Student: Which surface of the target does this nanobody cover?

Tutor: It covers one side of a helix and a neighbouring strand on a protein from Actinomycetota that contains a putative pyridoxamine 5'-phosphate oxidase domain. Every structure and binding effect here is a computer prediction, with nothing measured.

Student: The target sequence is: MSVRIDPTQVAGAVARRPFAYVITVSSDDGPHVRAVVAQWLGESFVARVGRRTTNNVEETGTATIVWPPLSVGERRHEYDDHTVIADCSAKCRDNGDSHELTAKPKGAVWHRPAK

The starting nanobody is: QVQLQESGGGLVQAGGSLRLSCAASGRTSSLRSVGWFRQAPGKEREFVAAVNLRFGRTYYADSVKGRFTISRDNAKNTVFLQMNSLKPEDTAVYYCAGAVEYGNVRLADNYDYWGKGTQVTVSS

Co-folded model of the target and the binder:
């Protein structure tokens, strides 16, 4: 069973998670998944992404960010074995040779462990 | 600090064609996409078409697919909307809009700069 996370608390929930996956969709190609380091800046997560993520954000204005559970040896607290999934509004901008995703959480959950 | 000016509106018979232009001036290198929206009297503004200025990807509302074509001339900072097979339902003020970030091109809130609009009237 998934447990809701208030969008304002997602940054705290993932503070110990070292990386994430950004998932974006398009009508043409289906989902695209990219591994990122997501940093919290102000009210949004920021991550370096590529052109395909940017194209998908142009179509939908959304991104889902998935933080895997902490490794078994790093687990200390009740939800450390849960996946964090956040559904975000999203925009991208140019950042030199790459693109920068800005993703603001609108809803999130602690997703129970796979069994 | 971008100014957008529409042109090419006018009166046309149903089944006819019209080409709108959107000329951008000012800090045009900051633009990433240009969209066209329209608003008929008594209706909400609706998305028509958009183009990504760097990669050329285009987007259309379902109501205009196959009839309208958006294109660009980046050297002249101009975006065009070719409107074919026009219907009385296409009658509206057409607005050009420009965005400086890559976001949902169908939403008016994505756009930072707006032109003043050009009237298109399609008679039956």
């Amino acid at each position: 069973m998934s447990v809701r996370i208030d969008p304002t608390q997602v940054a705290g929930a993932v503070a110990r998670r070292p990386f994430a996956y950004v998932i974006t969709v398009s009508s043409d190609d289906g989902p695209h998944v990219r591994a990122v380091v997501a940093q919290w800046l102000g009210e949004s997560f920021v991550a370096r992404v590529g052109r395909r993520t940017t194209n998908n954000v142009e179509e939908t204005g959304t991104a889902t960010i998935v933080w895997p559970p902490l490794s078994v040896g790093e687990r200390r607290h009740e939800y450390d074995d849960h996946t964090v999934i956040a559904d975000c509004s999203a925009k991208c901008r140019d950042n030199g040779d790459s693109h920068e995703l800005t993703a603001k959480p609108k809803g999130a959950v602690w997703h129970r462990p796979a069994k | 600090q971008v100014q957008l000016q529409e042109s090419g509106g006018g009166l046309v018979q149903a089944g006819g064609s019209l080409r709108l232009s959107c000329a951008a001036s000012g800090r045009t290198s900051s633009l990433r996409s240009v969209g066209w929206f329209r608003q008929a009297p008594g209706k909400e503004r609706e998305f028509v078409a958009a183009v990504n200025l760097r990669f050329g990807r285009t987007y259309y509302a379902d109501s205009v697919k196959g009839r309208f074509t958006i294109s660009r001339d980046n050297a002249k900072n101009t975006v065009f909307l070719q409107m074919n097979s026009l219907k009385p339902e296409d009658t509206a003020v057409y607005y050009c809009a420009g965005a400086v970030e890559y976001g949902n091109v169908r939403l008016a809130d994505n756009y930072d700069y707006w032109g003043k609009g050009t009237q298109v009237t399609v008679s039956s």

Numbering runs sequentially along each chain, without an antibody scheme. How do the two meet?

Tutor: The binder's three recognition loops, CDR1 to CDR3, all take part. CDR2 and CDR3 meet the target helix around Glu58, while arginines from CDR1 and CDR2 pair with Asp94 on the target strand. Every mutation is in the binder, and each mutant is compared with the parent, meaning the best design so far.

Student: Ala99 in CDR3 has no steady contact with the target. Does proline in place of Ala99 strengthen binding?

Tutor: No, predicted binding gets weaker. Proline makes no steady contact either. Binder Ser33 gains a hydrogen bond to target Glu58, but binder Phe55 and Tyr102 lose contact with target His99 and Arg93, respectively. Proline restricts the backbone, so it may shift the loop from its base.

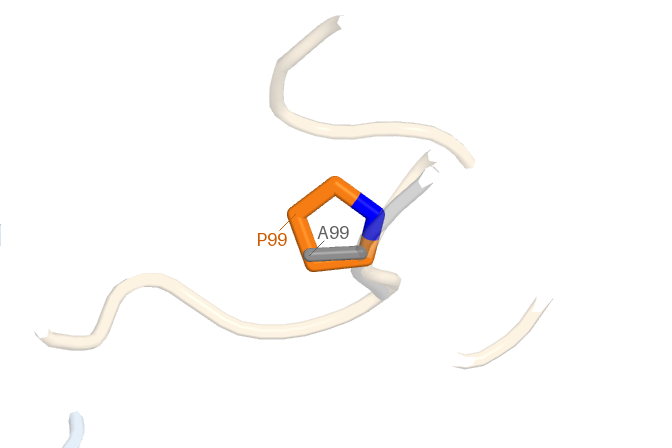
Proline (orange) in place of Ala99 (gray), with no target residue, otherwise shown in blue, near enough to draw. These views use one predicted model apiece and draw its polar contacts as dashes; some don't hold up in repeat predictions, and the text doesn't count them.

Student: Gly103 only brushes target Val57, Glu58, Ala90 and Lys91. I only have budget for mutants that improve binding. Does tyrosine in place of Gly103 qualify?

Tutor: It doesn't; predicted binding goes down sharply. No reliable placement emerges for this mutant. The space between the target's helix and strand is probably too small for an aromatic ring.

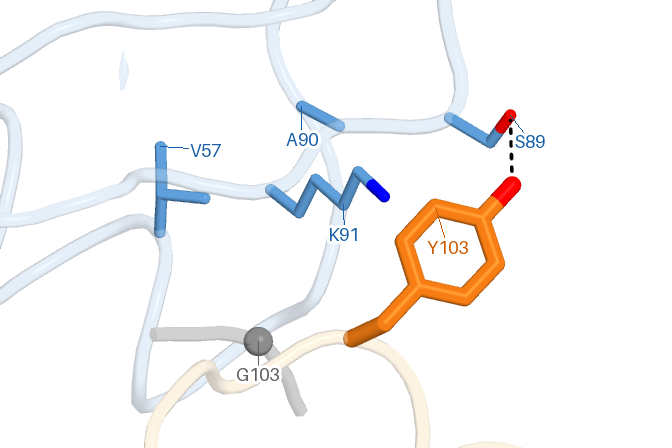
Tyrosine in place of Gly103, with target Val57, Ser89, Ala90 and Lys91.

Student: Tyr102 lies against target Thr54, Glu58, Cys92, Arg93 and Asp94. It hydrogen-bonds to that aspartate, and its backbone bonds to the cysteine's backbone. Is threonine in place of Tyr102 likely to strengthen binding?

Tutor: No, it probably weakens it greatly, and the modelled complex becomes uncertain. Threonine may offer too little nonpolar surface to cover this patch.

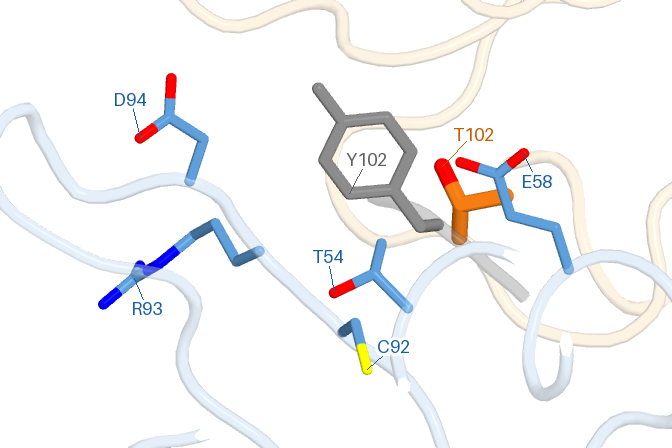
Threonine in place of Tyr102, with target Thr54, Glu58, Cys92, Arg93 and Asp94.

Student: Would a mutant with arginine in place of Tyr102, on that same patch, outcompete the parent?

Tutor: No, it is predicted to lose badly, with no dependable binding arrangement. Arginine is large, but its flexible, charged side chain is plausibly a poor substitute for a ring, especially near target Arg93.

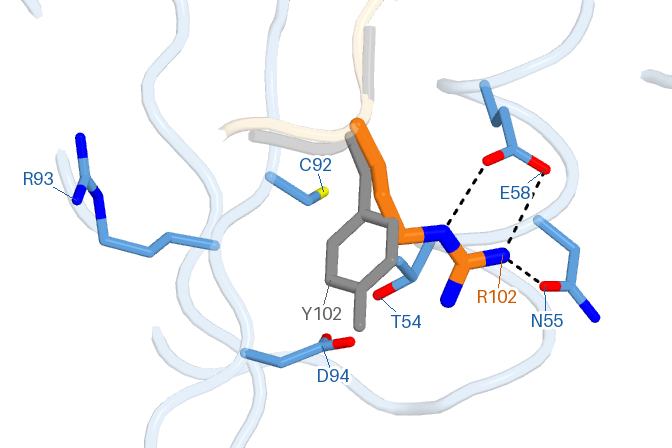
Arginine in place of Tyr102, with target Thr54, Asn55, Glu58, Cys92, Arg93 and Asp94.

Student: Binder Arg54 in CDR2 forms a salt bridge with target Asp94. Say what tyrosine in place of Arg54 does to the interaction.

Tutor: It loosens the predicted interaction a great deal. Tyrosine finds no steady partner, although binder Ser33 gains a hydrogen bond to target Glu58. The lost charge need not be the cause, since a bulky ring may simply fit poorly here.

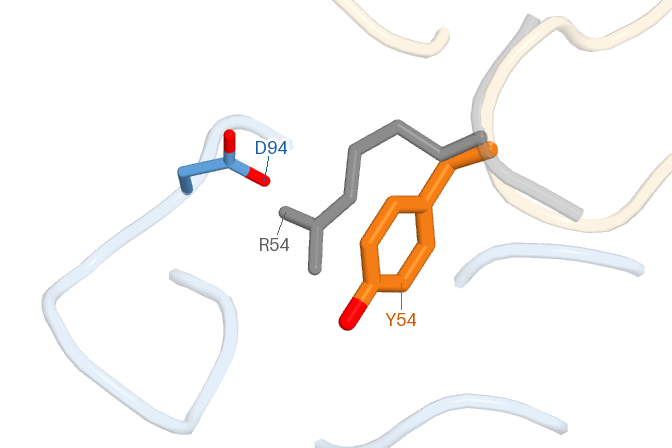
Tyrosine in place of Arg54, with target Asp94.

Student: Asn52 rests against target Glu58 and hydrogen-bonds to it. Does histidine in place of Asn52 strengthen binding?

Tutor: No, computed binding gets much weaker, and the binder cannot be placed with confidence. Histidine can form hydrogen bonds too, but its ring probably needs more room than there is beside the glutamate.

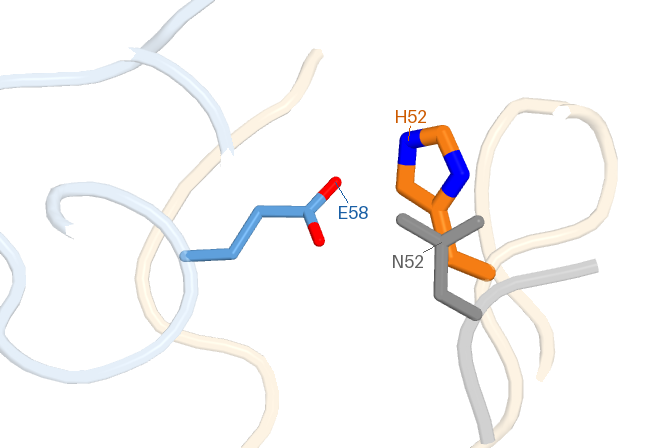
Histidine in place of Asn52, with target Glu58.

Student: Back at the salt bridge to target Asp94, does asparagine in place of Arg54 earn a share of my budget?

Tutor: It doesn't; predicted binding is flat, so the parent keeps arginine. Asparagine only grazes the aspartate. This salt bridge therefore seems dispensable, which suggests that tyrosine's trouble comes from its size or shape.

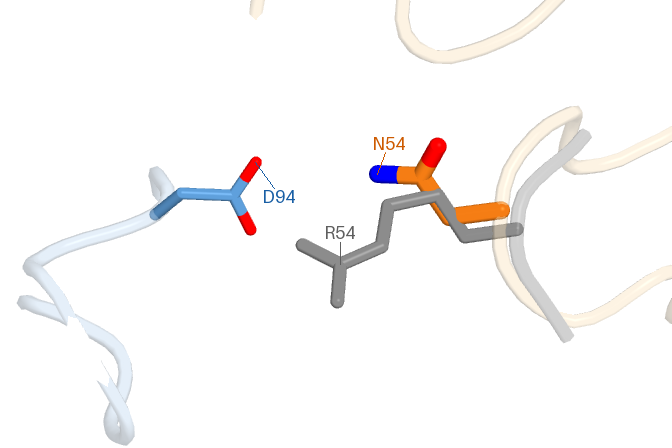
Asparagine in place of Arg54, with target Asp94.

Student: Binder Tyr59 hydrogen-bonds to target Glu58. Is glycine in place of Tyr59 likely to strengthen binding?

Tutor: No, it probably weakens it severely. Glycine has no lasting contact with the target. Removing the ring takes away surface beside the helix and may also make the binder's backbone more mobile.

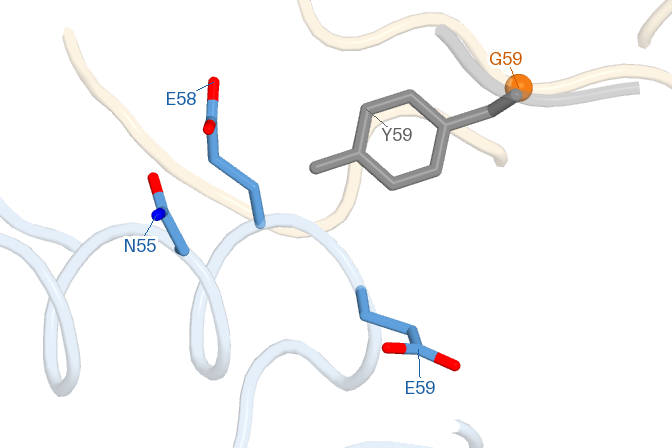
Glycine in place of Tyr59, with target Asn55, Glu58 and Glu59.

Student: Arg32 in CDR1 presses against target Asp94 and forms a salt bridge with it. Would asparagine in place of Arg32 let the mutant outcompete the parent?

Tutor: No, it is expected to lose. The shorter, neutral side chain hardly reaches the aspartate, so reach and positive charge appear to matter more here than at binder position 54.

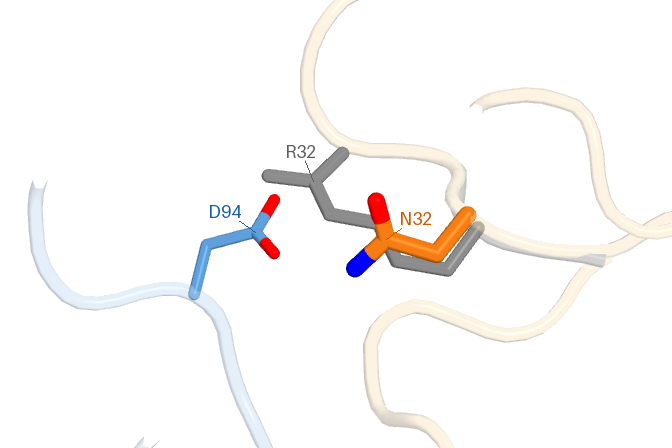
Asparagine in place of Arg32, with target Asp94.

Student: Tyr102 spans the target's helix and strand. Say what isoleucine in place of Tyr102 does to the interaction.

Tutor: Nothing notable; the predicted interaction holds, and tyrosine stays. Isoleucine still sits against target Thr54, Glu58 and Cys92 and keeps the backbone hydrogen bond, suggesting that hydrophobic bulk can suffice.

The neighbours adjust as well. Binder Arg32 trades its salt bridge for a hydrogen bond to the backbone of target Asp94, binder Arg54 leans on that aspartate and bonds to the backbone of target Gly96, and binder Phe55 leaves target His99.

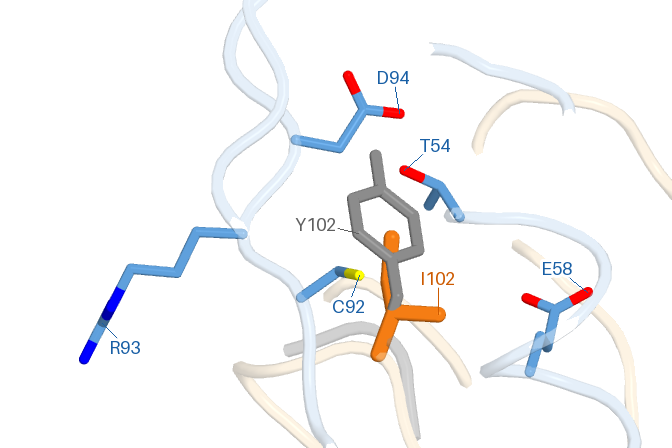
Isoleucine in place of Tyr102, with target Thr54, Glu58, Cys92, Arg93 and Asp94.

Student: Does proline in place of Tyr102, the residue paired with target Cys92, strengthen binding?

Tutor: No, predicted binding gets far weaker, with no trustworthy model of the complex. Proline lacks a backbone amide hydrogen and constrains the chain, so it probably disrupts pairing with the target strand.

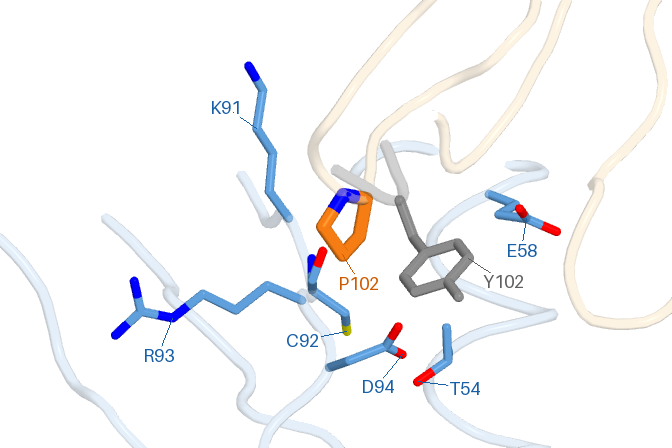
Proline in place of Tyr102, overlaid on the parent's pose, with target Thr54, Glu58 and Lys91 through Asp94.

Student: Binder Arg57 lies against target Asn55. Does glutamine in place of Arg57 qualify for my budget?

Tutor: It doesn't; expected binding drops steeply, and the binder's position becomes uncertain. Target Asp28, Glu58 and Glu59 make this neighbourhood acidic, which plausibly suits a long, positive side chain.

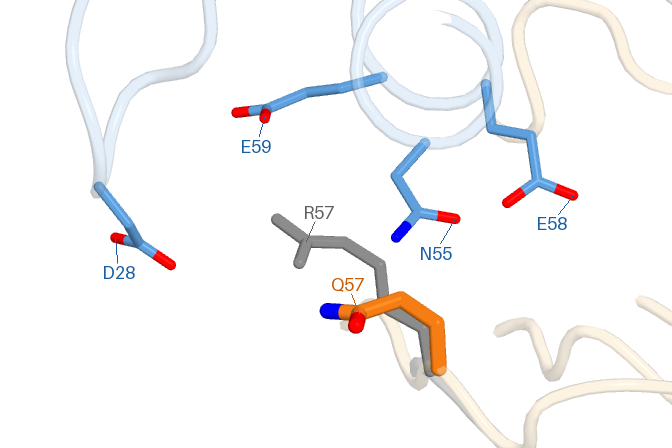
Glutamine in place of Arg57, with target Asp28, Asn55, Glu58 and Glu59.

Student: Asn104 contacts target Thr60 and hydrogen-bonds to its backbone. Is alanine in place of Asn104 likely to strengthen binding?

Tutor: Yes, that is the prediction, and this mutant becomes the parent. Alanine only skims target Val57, Glu58, Thr60 and Gly61, so the contacts don't explain the gain. Perhaps asparagine's hydrogen bond does not repay the cost of shedding its surrounding water.

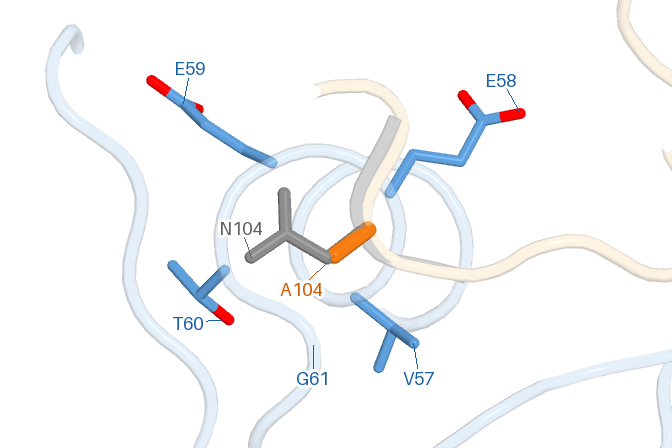
Alanine in place of Asn104, with target Val57 through Gly61.

Student: Asn52 still touches and hydrogen-bonds to target Glu58. Would a mutant with serine in place of Asn52 outcompete this parent?

Tutor: Yes, it is predicted to, and Ser52 is carried forward with Ala104. Serine keeps the hydrogen bond with less bulk, which may let CDR2 settle closer. Binder Phe55 gains contact with target Thr54 and Asn55, and binder Arg57 hydrogen-bonds to target Ser27. In exchange, binder Tyr59 loses its bond to target Glu58, and binder Glu101 stops resting on target Lys91.

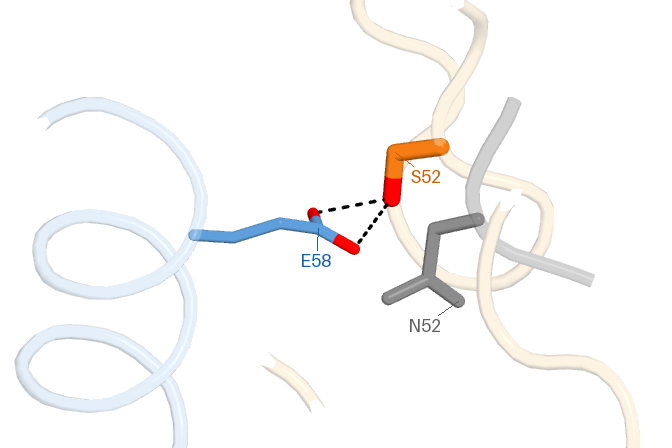
Serine in place of Asn52, with target Glu58.

Student: In the new parent, binder Tyr59 rests on target Glu59. Say what lysine in place of Tyr59 does to the interaction.

Tutor: It greatly loosens the modelled interaction. Lysine scarcely meets the glutamate, suggesting that an opposite charge cannot replace the ring's broad surface. Binder Glu101 moves to a salt bridge with target Lys91, while three contacts disappear: binder Arg57 with target Ser27, binder Glu101 with target Arg93, and binder Asn110 with target Lys91.

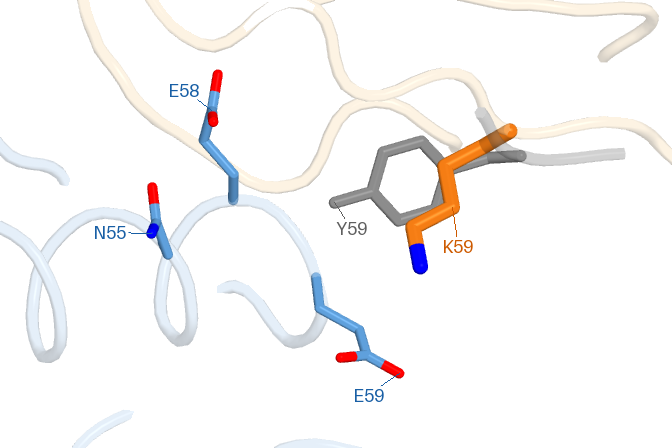
Lysine in place of Tyr59, with target Asn55, Glu58 and Glu59.

Student: Does arginine in place of Tyr59, again beside target Glu59, strengthen binding?

Tutor: No, predicted binding gets weaker. Arginine lies along target Glu58 and hydrogen-bonds to the backbone of target Asn55, which may be why it costs less than lysine. Still, the same three contacts elsewhere are lost.

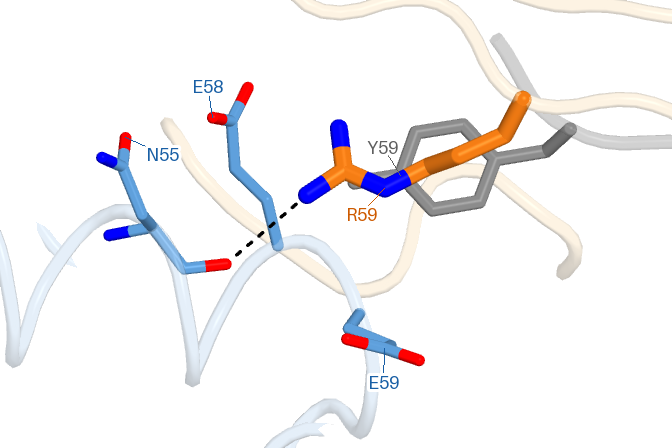
Arginine in place of Tyr59, with target Asn55, Glu58 and Glu59.

Student: At that same contact with target Glu59, does asparagine in place of Tyr59 make my budget?

Tutor: It doesn't; computed binding goes far down. Asparagine holds no steady contact, and the surrounding contacts change as they do with lysine. It is probably too short to stand in for the ring.

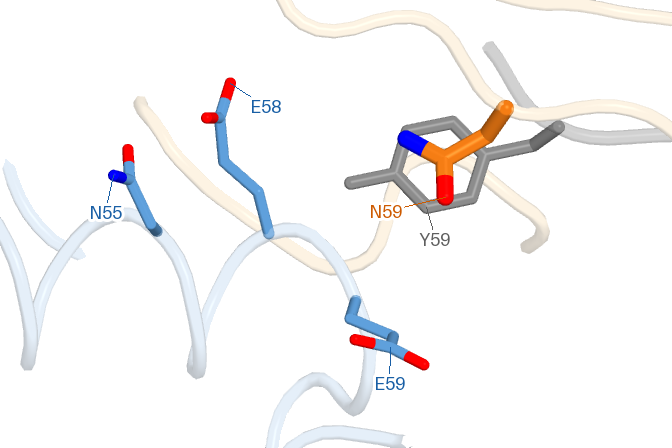
Asparagine in place of Tyr59, with target Asn55, Glu58 and Glu59.

Student: Is glycine in place of Tyr59 likely to strengthen binding in this parent, where the ring meets target Glu59?

Tutor: No, it probably weakens it, though less severely than in the starting design. Glycine does not engage the target, and those three contacts vanish again. Their loss with each replacement suggests that tyrosine helps set the angle of the whole binder.

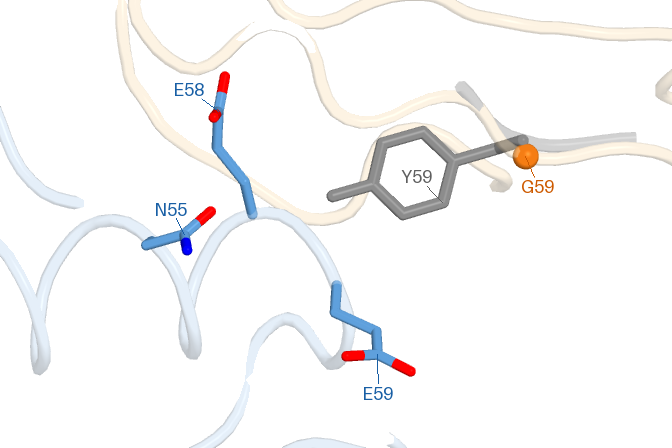
Glycine in place of Tyr59, with target Asn55, Glu58 and Glu59.

Student: Gly103 lightly touches target Val57, Glu58, Ala90 and Lys91. Would a mutant with alanine in place of Gly103 outcompete the parent?

Tutor: Yes, it is expected to, and the mutation is kept. Alanine nestles against target Lys91, although binder Glu101 leaves target Arg93 and binder Asn110 loses its hydrogen bond to the lysine. A methyl group seems to fill a space that cannot take tyrosine.

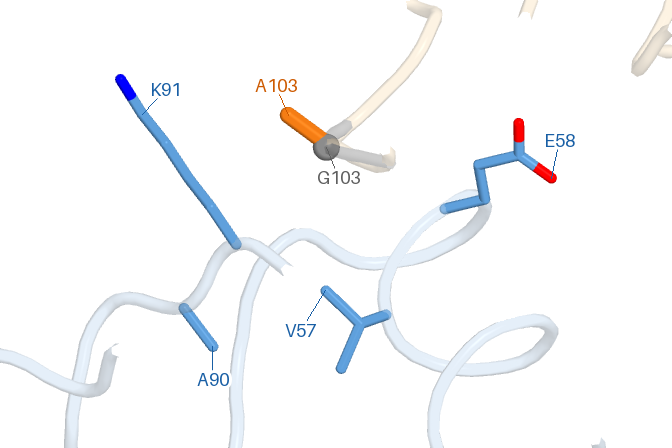
Alanine in place of Gly103, with target Val57, Glu58, Ala90 and Lys91.

Student: Which design is best overall?

Tutor: The one with serine in place of Asn52, alanine in place of Gly103 and alanine in place of Asn104. It is predicted to bind far better than the start, with a confidently modelled interface. Its sequence is: QVQLQESGGGLVQAGGSLRLSCAASGRTSSLRSVGWFRQAPGKEREFVAAVSLRFGRTYYADSVKGRFTISRDNAKNTVFLQMNSLKPEDTAVYYCAGAVEYAAVRLADNYDYWGKGTQVTVSS

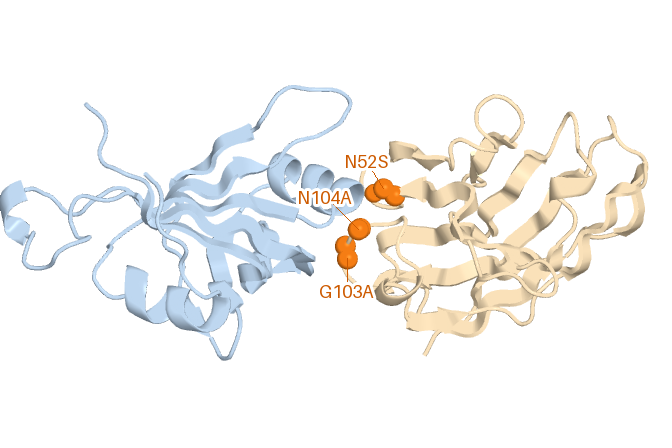
The whole final complex, with the target pale blue, the binder pale orange, and binder Ser52, Ala103 and Ala104 side chains as orange spheres.

Student: So what does this target want from a binder?

Tutor: The predictions favor a binder that holds the helix and strand together. Binder Tyr102 spans both and pairs its backbone with target Cys92. That position suits a sizeable hydrophobic side chain, and isoleucine does about as well. On the helix, target Glu58 takes hydrogen bonds from a small polar residue at binder position 52 and from the backbone of binder Val105. Two binder rings add packing, Phe55 on target Arg51, Thr54 and Asn55, and Tyr59 on target Glu59.

They also favor arginine at two binder positions. In the final model, Arg32 forms a salt bridge with target Asp94, and Arg57 with target Asp28 and Glu59. At binder positions 103 and 104, alanine is the best of the residues tried.

The changes they disfavor in the binder are bulky rings at 52, 54 and 103, proline at 99 or 102, threonine or arginine at 102, neutral amides at 32 or 57, and every replacement tried for Tyr59.